Scientist: The target is NGG1p interacting factor NIF3, or possibly one domain of it: MDLVKIVIYTPSDYANSIRSVLAEAGAGNIGNYDSCSFSSKGVGRFRPLDGSSPHTGNIHEITEVDEERIETICPRDKAPDIISKVKAAHPYEEPAIDVYPLLDL

The starting design is a 73-residue minibinder: SSAAAITAIAKVFLENWGKIQPENREKFLRRRLSVFSDEELERFREAVVENGEGYEEDAAEILAVADEILRER

Here is the predicted structure of the unmutated complex.
Amino acid sequence: MDLVKIVIYTPSDYANSIRSVLAEAGAGNIGNYDSCSFSSKGVGRFRPLDGSSPHTGNIHEITEVDEERIETICPRDKAPDIISKVKAAHPYEEPAIDVYPLLDL
Amino acid sequence: SSAAAITAIAKVFLENWGKIQPENREKFLRRRLSVFSDEELERFREAVVENGEGYEEDAAEILAVADEILRER
């Protein structure tokens, strides 16, 4: 089975919403459990540039935001649709979303 | 399911609409809804209606933008 890990960074006040979208889109199914994920708290850091419409912060200023790093798994063939749905719900214009292949050992 | 994910997204917009500056709301919604097919956008509209109790004014604003996008397609 081709599984991937999806990692999403989100402002903390959207984290529950993003977890709900992930689960409803089909991520986090492990055996007879659904909605499986792991989340860690951290600080997102970025500087918005000309042409952006930042959710948080000001253009040309370093911005730090309390965020959660949410990770879950899904079949590789479901990942594009899951990511599309997460992007639709995400407060950032360019959300950081990483996908990693998992070995089947 | 796809339908359940669309419903979850509609709830995100309803619950967080007030956090978006009024002048940015249409642009914000259009950018996020651009990834939806026509069928998904129709489902989104239905979900906003079905889950809009307690958010009637916000739902009306969201629906107006979604309706305009569908008319443009």

Where does it sit?

Colleague: Its first helix lies across a helical surface that includes target Tyr14, Val21, Glu24, Lys85 and Ala88. Its second reaches the target loop from His90 to Glu94. All structures and binding changes here are computed, with no measurement to confirm them.

Scientist: Binder Asn16, in the first helix, rests against target Tyr14. Can I order Asn16Val without worrying about losing binding?

Colleague: No, predicted binding drops sharply, and the model finds no reliable pose. Valine's branched, nonpolar side chain may suit this spot less than an amide. The starting design remains the baseline.

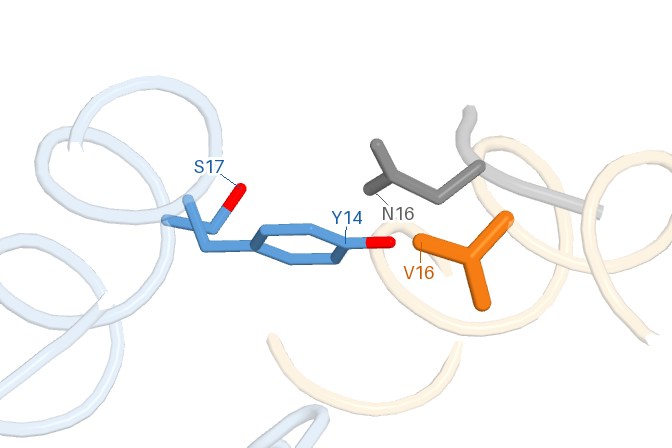
Asn16Val beside target Tyr14 and Ser17, with the old side chain gray, the new one orange and target residues blue. Only one of the repeated predictions is pictured each time, with dashes for its possible hydrogen bonds; some don't hold up in repeat predictions, and the text doesn't count them.

Scientist: Take Ala5Ser, Phe28Tyr, Arg31Trp and Phe36Met together. Ala5 touches target Glu24, Ala25 and Lys85, Phe28 touches Pro91, and Phe36 touches Ala88. Arg31 hydrogen-bonds to Glu93's backbone and pairs with Glu94. Is this variant a poorer binder?

Colleague: Yes, far poorer in the prediction, with no dependable placement. Tryptophan cannot keep arginine's salt bridge, but any of the mutations could be responsible.

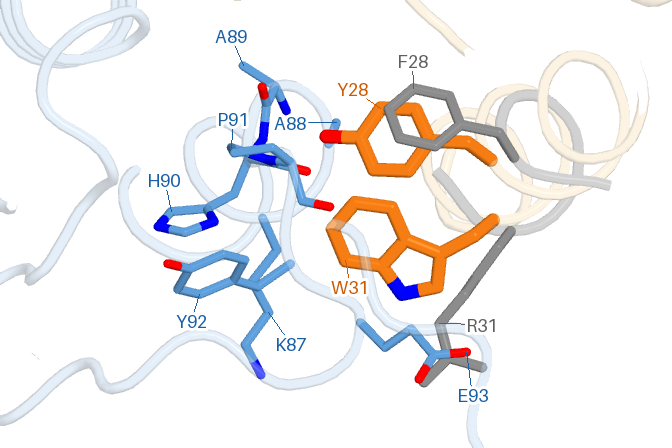
Arg31Trp and Phe28Tyr, overlaid on the baseline pose, near target Lys87 through Glu93.

Scientist: What about Ile6Trp, Ala8Met, Val12Asn and Phe36Trp? Ile6 meets target Lys85, Ala8 meets Val21 and Glu24, Val12 meets Tyr14, Ser17 and Ala89, and Phe36 meets Ala88. Is that a stronger binder?

Colleague: No, it's predicted to be much weaker, and its position is uncertain. The added bulk may crowd the interface, though the mutations can't be judged separately.

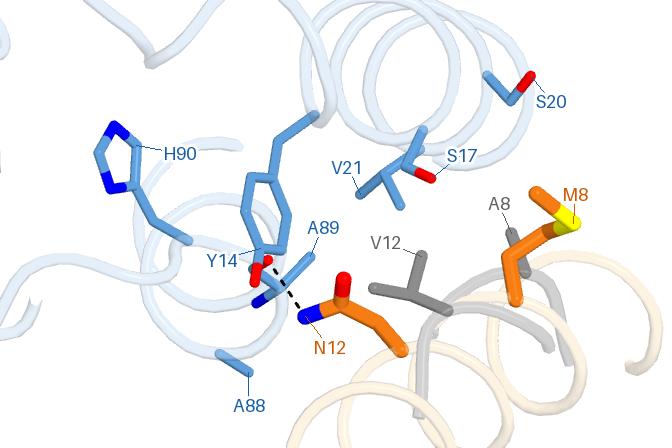
Val12Asn and Ala8Met near target Tyr14, Ser17, Val21 and Ala89.

Scientist: Ser2, early in the first helix, just grazes target Lys85. If the binder carried Ser2Ala, would binding get stronger?

Colleague: No, it is expected to weaken. Alanine makes no lasting contact, and binder Ala5 loses its packing against Lys85. A polar group here may help hold that lysine in place.

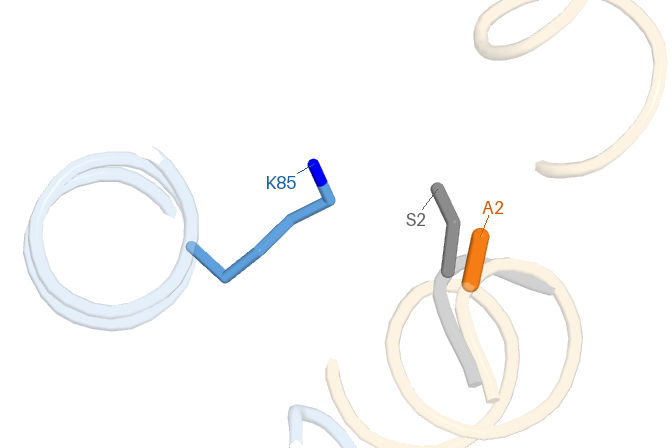
Ser2Ala beside target Lys85.

Scientist: Suppose you tried Ala5Gly, Val12Phe, Lys19Leu and Phe28Tyr. Ala5, Val12 and Phe28 pack as before, and Lys19 forms a salt bridge with target Asp13. What would you anticipate?

Colleague: A steep predicted decline, without a trustworthy pose. Leucine gives up the charge pair, glycine can loosen a helix, and phenylalanine needs room, so there are several possible causes.

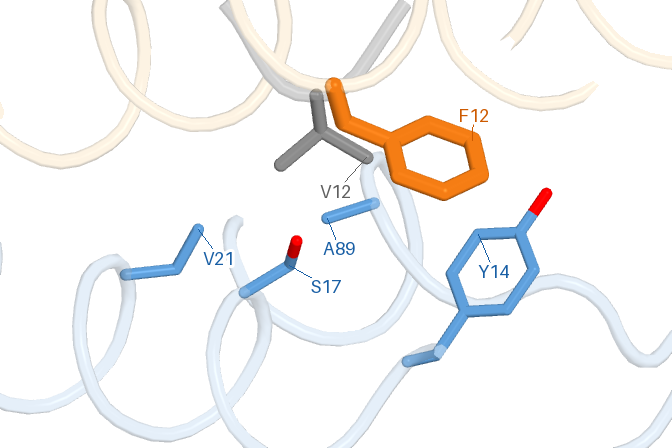
Val12Phe, overlaid on the baseline pose, among target Tyr14, Ser17, Val21 and Ala89.

Scientist: Glu40, in the binder's third helix, pairs with target Lys85 but also lies near Asp81. Can I order Glu40Asp without losing binding?

Colleague: Yes, the model says binding should improve, and this becomes the baseline. The shorter aspartate has no stable contact with the target. Escaping the repulsion from Asp81 plausibly outweighs losing the salt bridge.

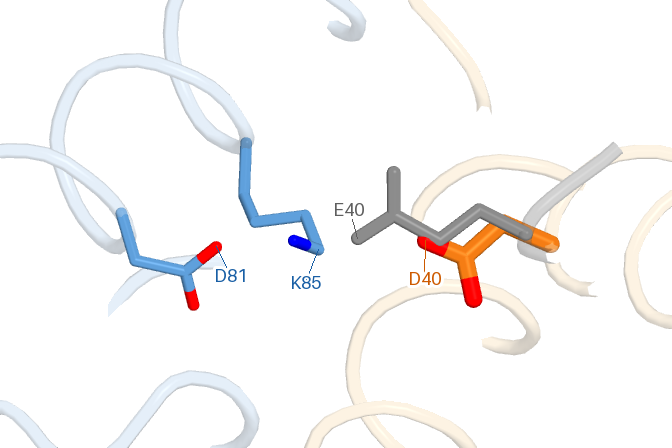
Glu40Asp near target Asp81 and Lys85.

Scientist: Phe13, in the first helix, only brushes target Ala88. Is the Phe13Ile variant a poorer binder than the new baseline?

Colleague: Yes, poorer by prediction. Isoleucine brushes Ala88 too, but binder Ala8 loses target Glu24 and binder Phe28 loses Pro91. The ring may help position the helices in this design.

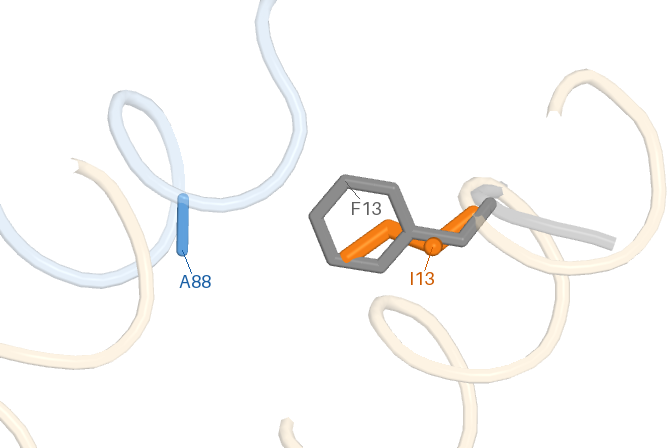
Phe13Ile beside target Ala88.

Scientist: Phe28, in the second helix, lies against target Pro91. Is Phe28Leu a stronger binder?

Colleague: No, it's modelled as far weaker, with no convincing pose. Aromatic rings stack well on proline, and leucine lacks that flat face. Shape probably matters here, although the variants with tyrosine also fare badly alongside other mutations.

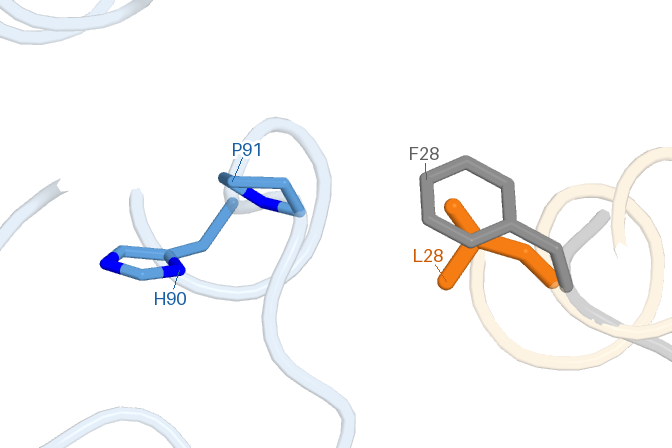
Phe28Leu beside target His90 and Pro91.

Scientist: Val12 nestles among target Tyr14, Ser17 and Ala89. With Val12Met alone, would binding get stronger?

Colleague: No, predicted binding would weaken greatly, and the complex no longer has a clear arrangement. The space probably fits a short, branched side chain better than a long one.

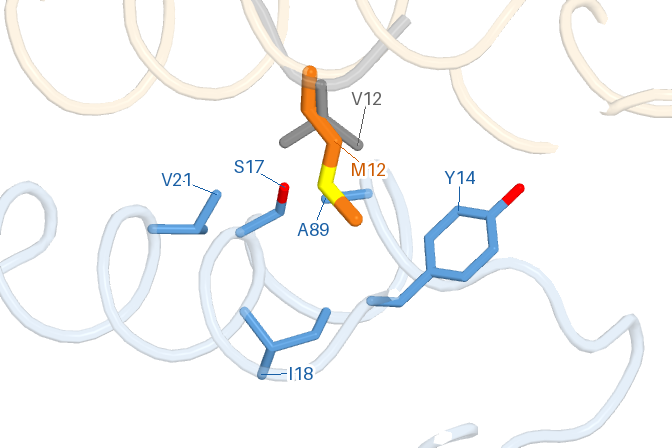
Val12Met among target Tyr14, Ser17, Ile18, Val21 and Ala89.

Scientist: Ala8 faces target Val21 and Glu24. What would you anticipate from Ala8Met alone?

Colleague: A large computed decline. Methionine keeps those contacts and adds target Ser20, but binder Val12 loses Ala89. The extra bulk may prop the helix away from the surface, so a new contact need not be a gain.

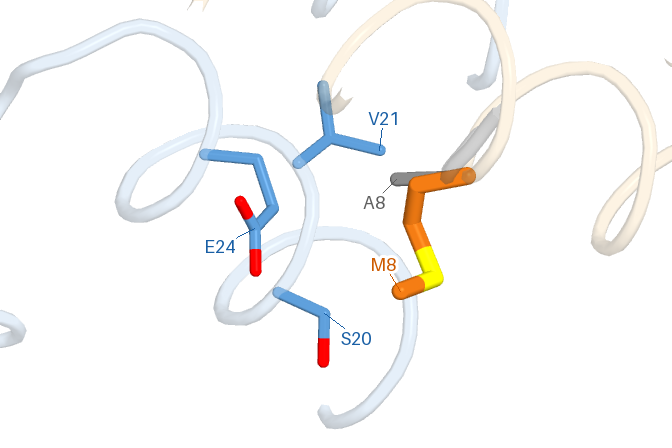
Ala8Met against target Ser20, Val21 and Glu24.

Scientist: Consider Ile6Thr, Ala8Glu, Ile9Tyr and Arg32Trp. Ile6 and Ala8 sit as before, and Ile9 packs against target Val21, Lys85 and Ala88. Arg32 touches Ala88 and hydrogen-bonds to the backbone of His90, Pro91 and Tyr92. Can I order this without losing binding?

Colleague: No, binding is predicted to fall steeply, with no settled pose. Tryptophan can't reproduce arginine's hydrogen-bond network, and the new glutamate may repel target Glu24, but neither effect is isolated.

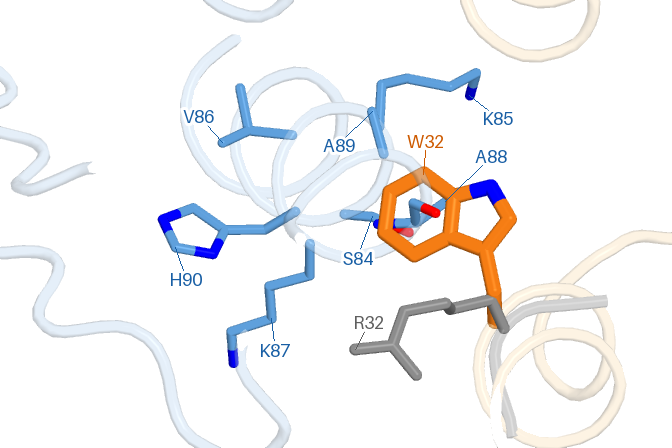
Arg32Trp, overlaid on the baseline pose, near target Ser84 through His90.

Scientist: Back at Ser2, which grazes target Lys85, is Ser2Asn a poorer binder?

Colleague: No, it is a better one in the model, and it joins Glu40Asp in the baseline. Asparagine hydrogen-bonds to Lys85. Its amide probably reaches farther than serine's hydroxyl, while alanine has no side-chain acceptor at all.

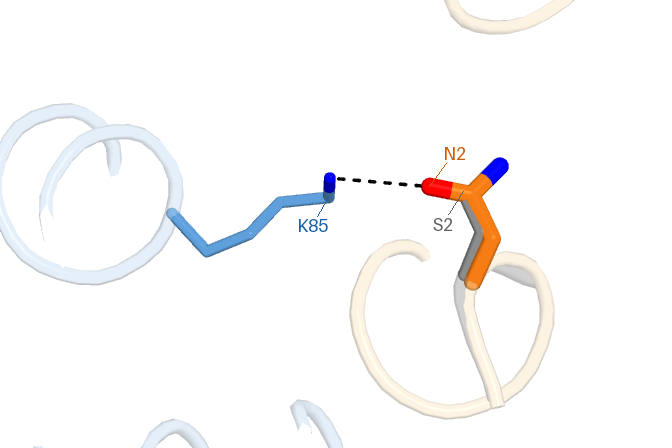
Ser2Asn beside target Lys85.

Scientist: Now take Ala3Lys, Ala4Gly, Val12Thr and Asn24Glu. Binder Ala3 and Asn24 have no regular target partners, Ala4 rests on target Glu24, and Val12 sits among Tyr14, Ser17 and Ala89. Is this a stronger binder?

Colleague: Yes, it's predicted to be stronger, and all four enter the baseline. Threonine, shaped much like valine, keeps the same neighbors. Lys3 stays clear of the target, Gly4 only skims target Glu24, and the binder's new Glu24 just reaches target Ser53. Binder Ala8 also gains target Ser20. The credit can't be assigned to any one mutation.

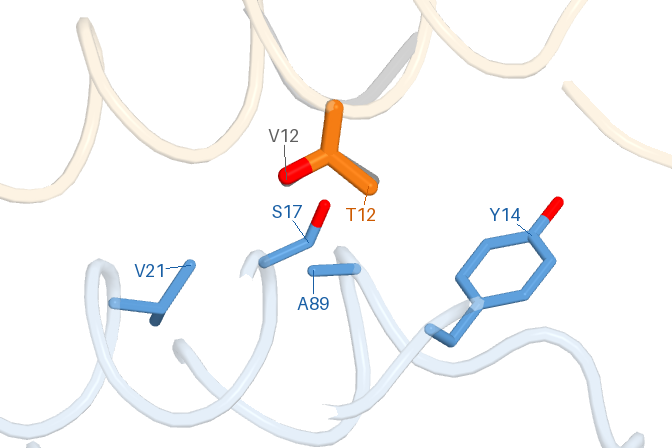
Val12Thr among target Tyr14, Ser17, Val21 and Ala89.

Scientist: Phe36, in a binder loop, leans on target Ala88. Would Phe36Tyr make binding stronger?

Colleague: No, it is expected to weaken dramatically, leaving the pose in doubt. The added hydroxyl may lack room or a polar partner in what looks like a snug, nonpolar spot.

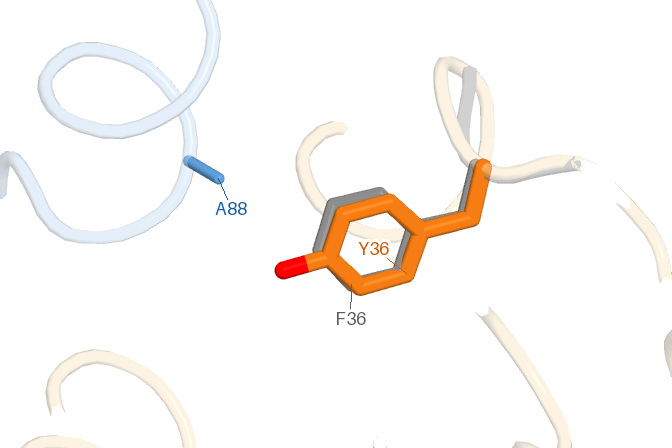
Phe36Tyr, overlaid on the baseline pose, beside target Ala88.

Scientist: Trp17, in the first helix, has no consistent contact with the target. What would you anticipate from Trp17Leu?

Colleague: Essentially no predicted change, so the baseline keeps tryptophan. Leucine also stays off the target, which may be why it is tolerated. Binder Phe28 loses its contact with target Pro91 at no evident cost.

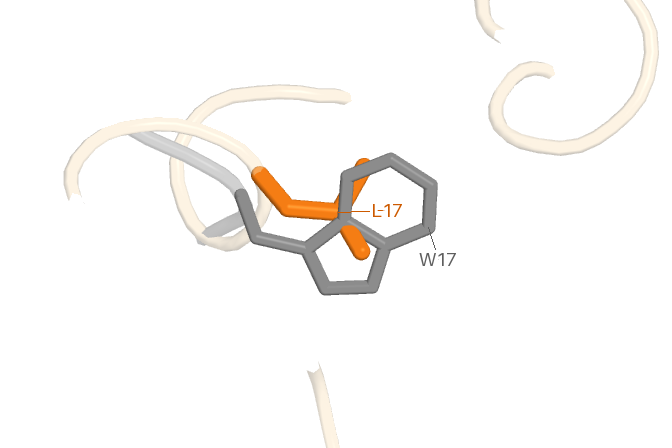
Trp17Leu, with no target residue close enough to be drawn.

Scientist: Consider Asn2Ala, Ala5Leu, Ala8Phe and Asn16Met. Asn2 hydrogen-bonds to target Lys85, Ala5 touches Glu24, Ala25 and Lys85, Ala8 touches Ser20 and Val21, and Asn16 touches Tyr14. Can I order that without losing binding?

Colleague: No, modelled binding drops a long way, and no reliable pose emerges. The variant removes a hydrogen-bond partner and enlarges close-packed alanines. That fits the earlier single mutations, without showing which change dominates.

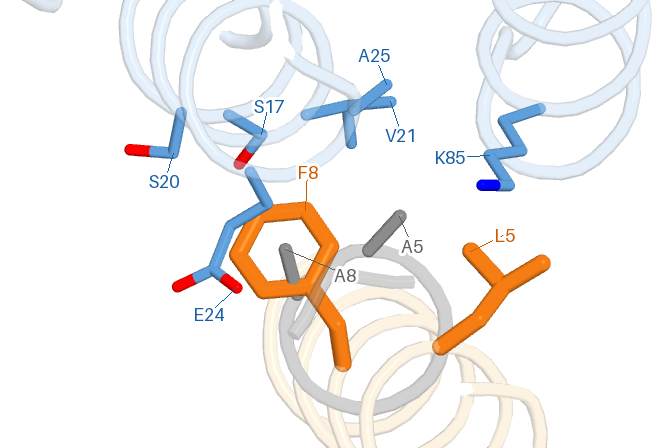
Ala8Phe and Ala5Leu near target Ser20, Val21, Glu24, Ala25 and Lys85.

Scientist: Phe13 still only brushes target Ala88. Is Phe13Ile a poorer binder than the present baseline?

Colleague: No, this time it's predicted to be about equivalent, and the baseline stands. Isoleucine again brushes Ala88. Binder Ile9 gains target Ala89, while Ile6 loses Lys85 and Phe28 loses Pro91. The mutation's cost seems to depend on the surrounding sequence, and the contacts don't clearly explain why.

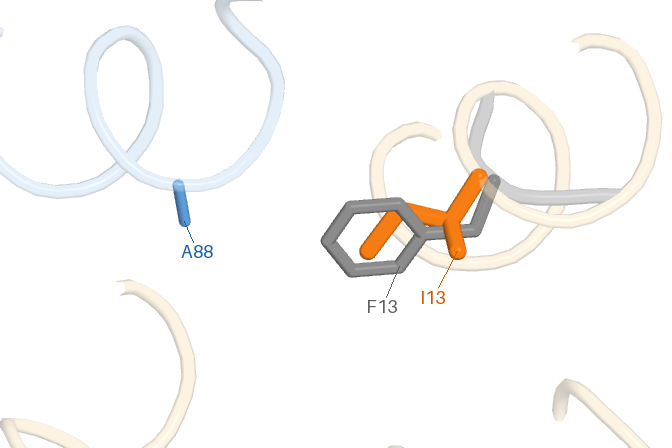
Phe13Ile next to target Ala88.

Scientist: Which design comes out best overall?

Colleague: The one carrying Ser2Asn, Ala3Lys, Ala4Gly, Val12Thr, Asn24Glu and Glu40Asp. It is predicted to bind far better than the start, with a confidently modelled interface: SNKGAITAIAKTFLENWGKIQPEEREKFLRRRLSVFSDEDLERFREAVVENGEGYEEDAAEILAVADEILRER

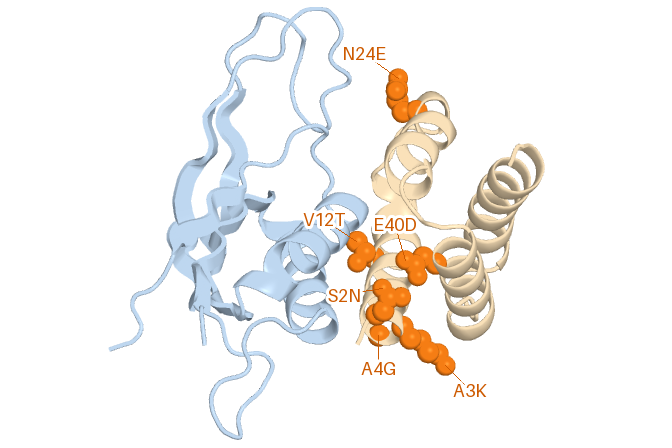
The final complex, with the target pale blue, the binder pale orange and side chains that differ from the start as orange spheres.

Scientist: So what does this target want from a binder?

Colleague: The predictions favor a close-fitting first helix. That means small side chains at binder positions 5 and 8, isoleucine at 9 against target Val21 and Ala88, and threonine or valine at 12. They favor asparagine at 2 for target Lys85 and at 16 for Tyr14, and phenylalanine at 28 and 36 for Pro91 and Ala88.

The best design also keeps Lys19 paired with target Asp13, Arg31 with Glu94, and Arg32 bonded to the backbone of the target's loop. Those residues, like Ala5 and Ile9, change only in groups, so their individual importance is less certain.

The predictions argue against extra bulk at binder positions 8 and 12, valine at 16, leucine at 28, a hydroxyl on the ring at 36, and an acidic side chain at 40 long enough to approach target Asp81.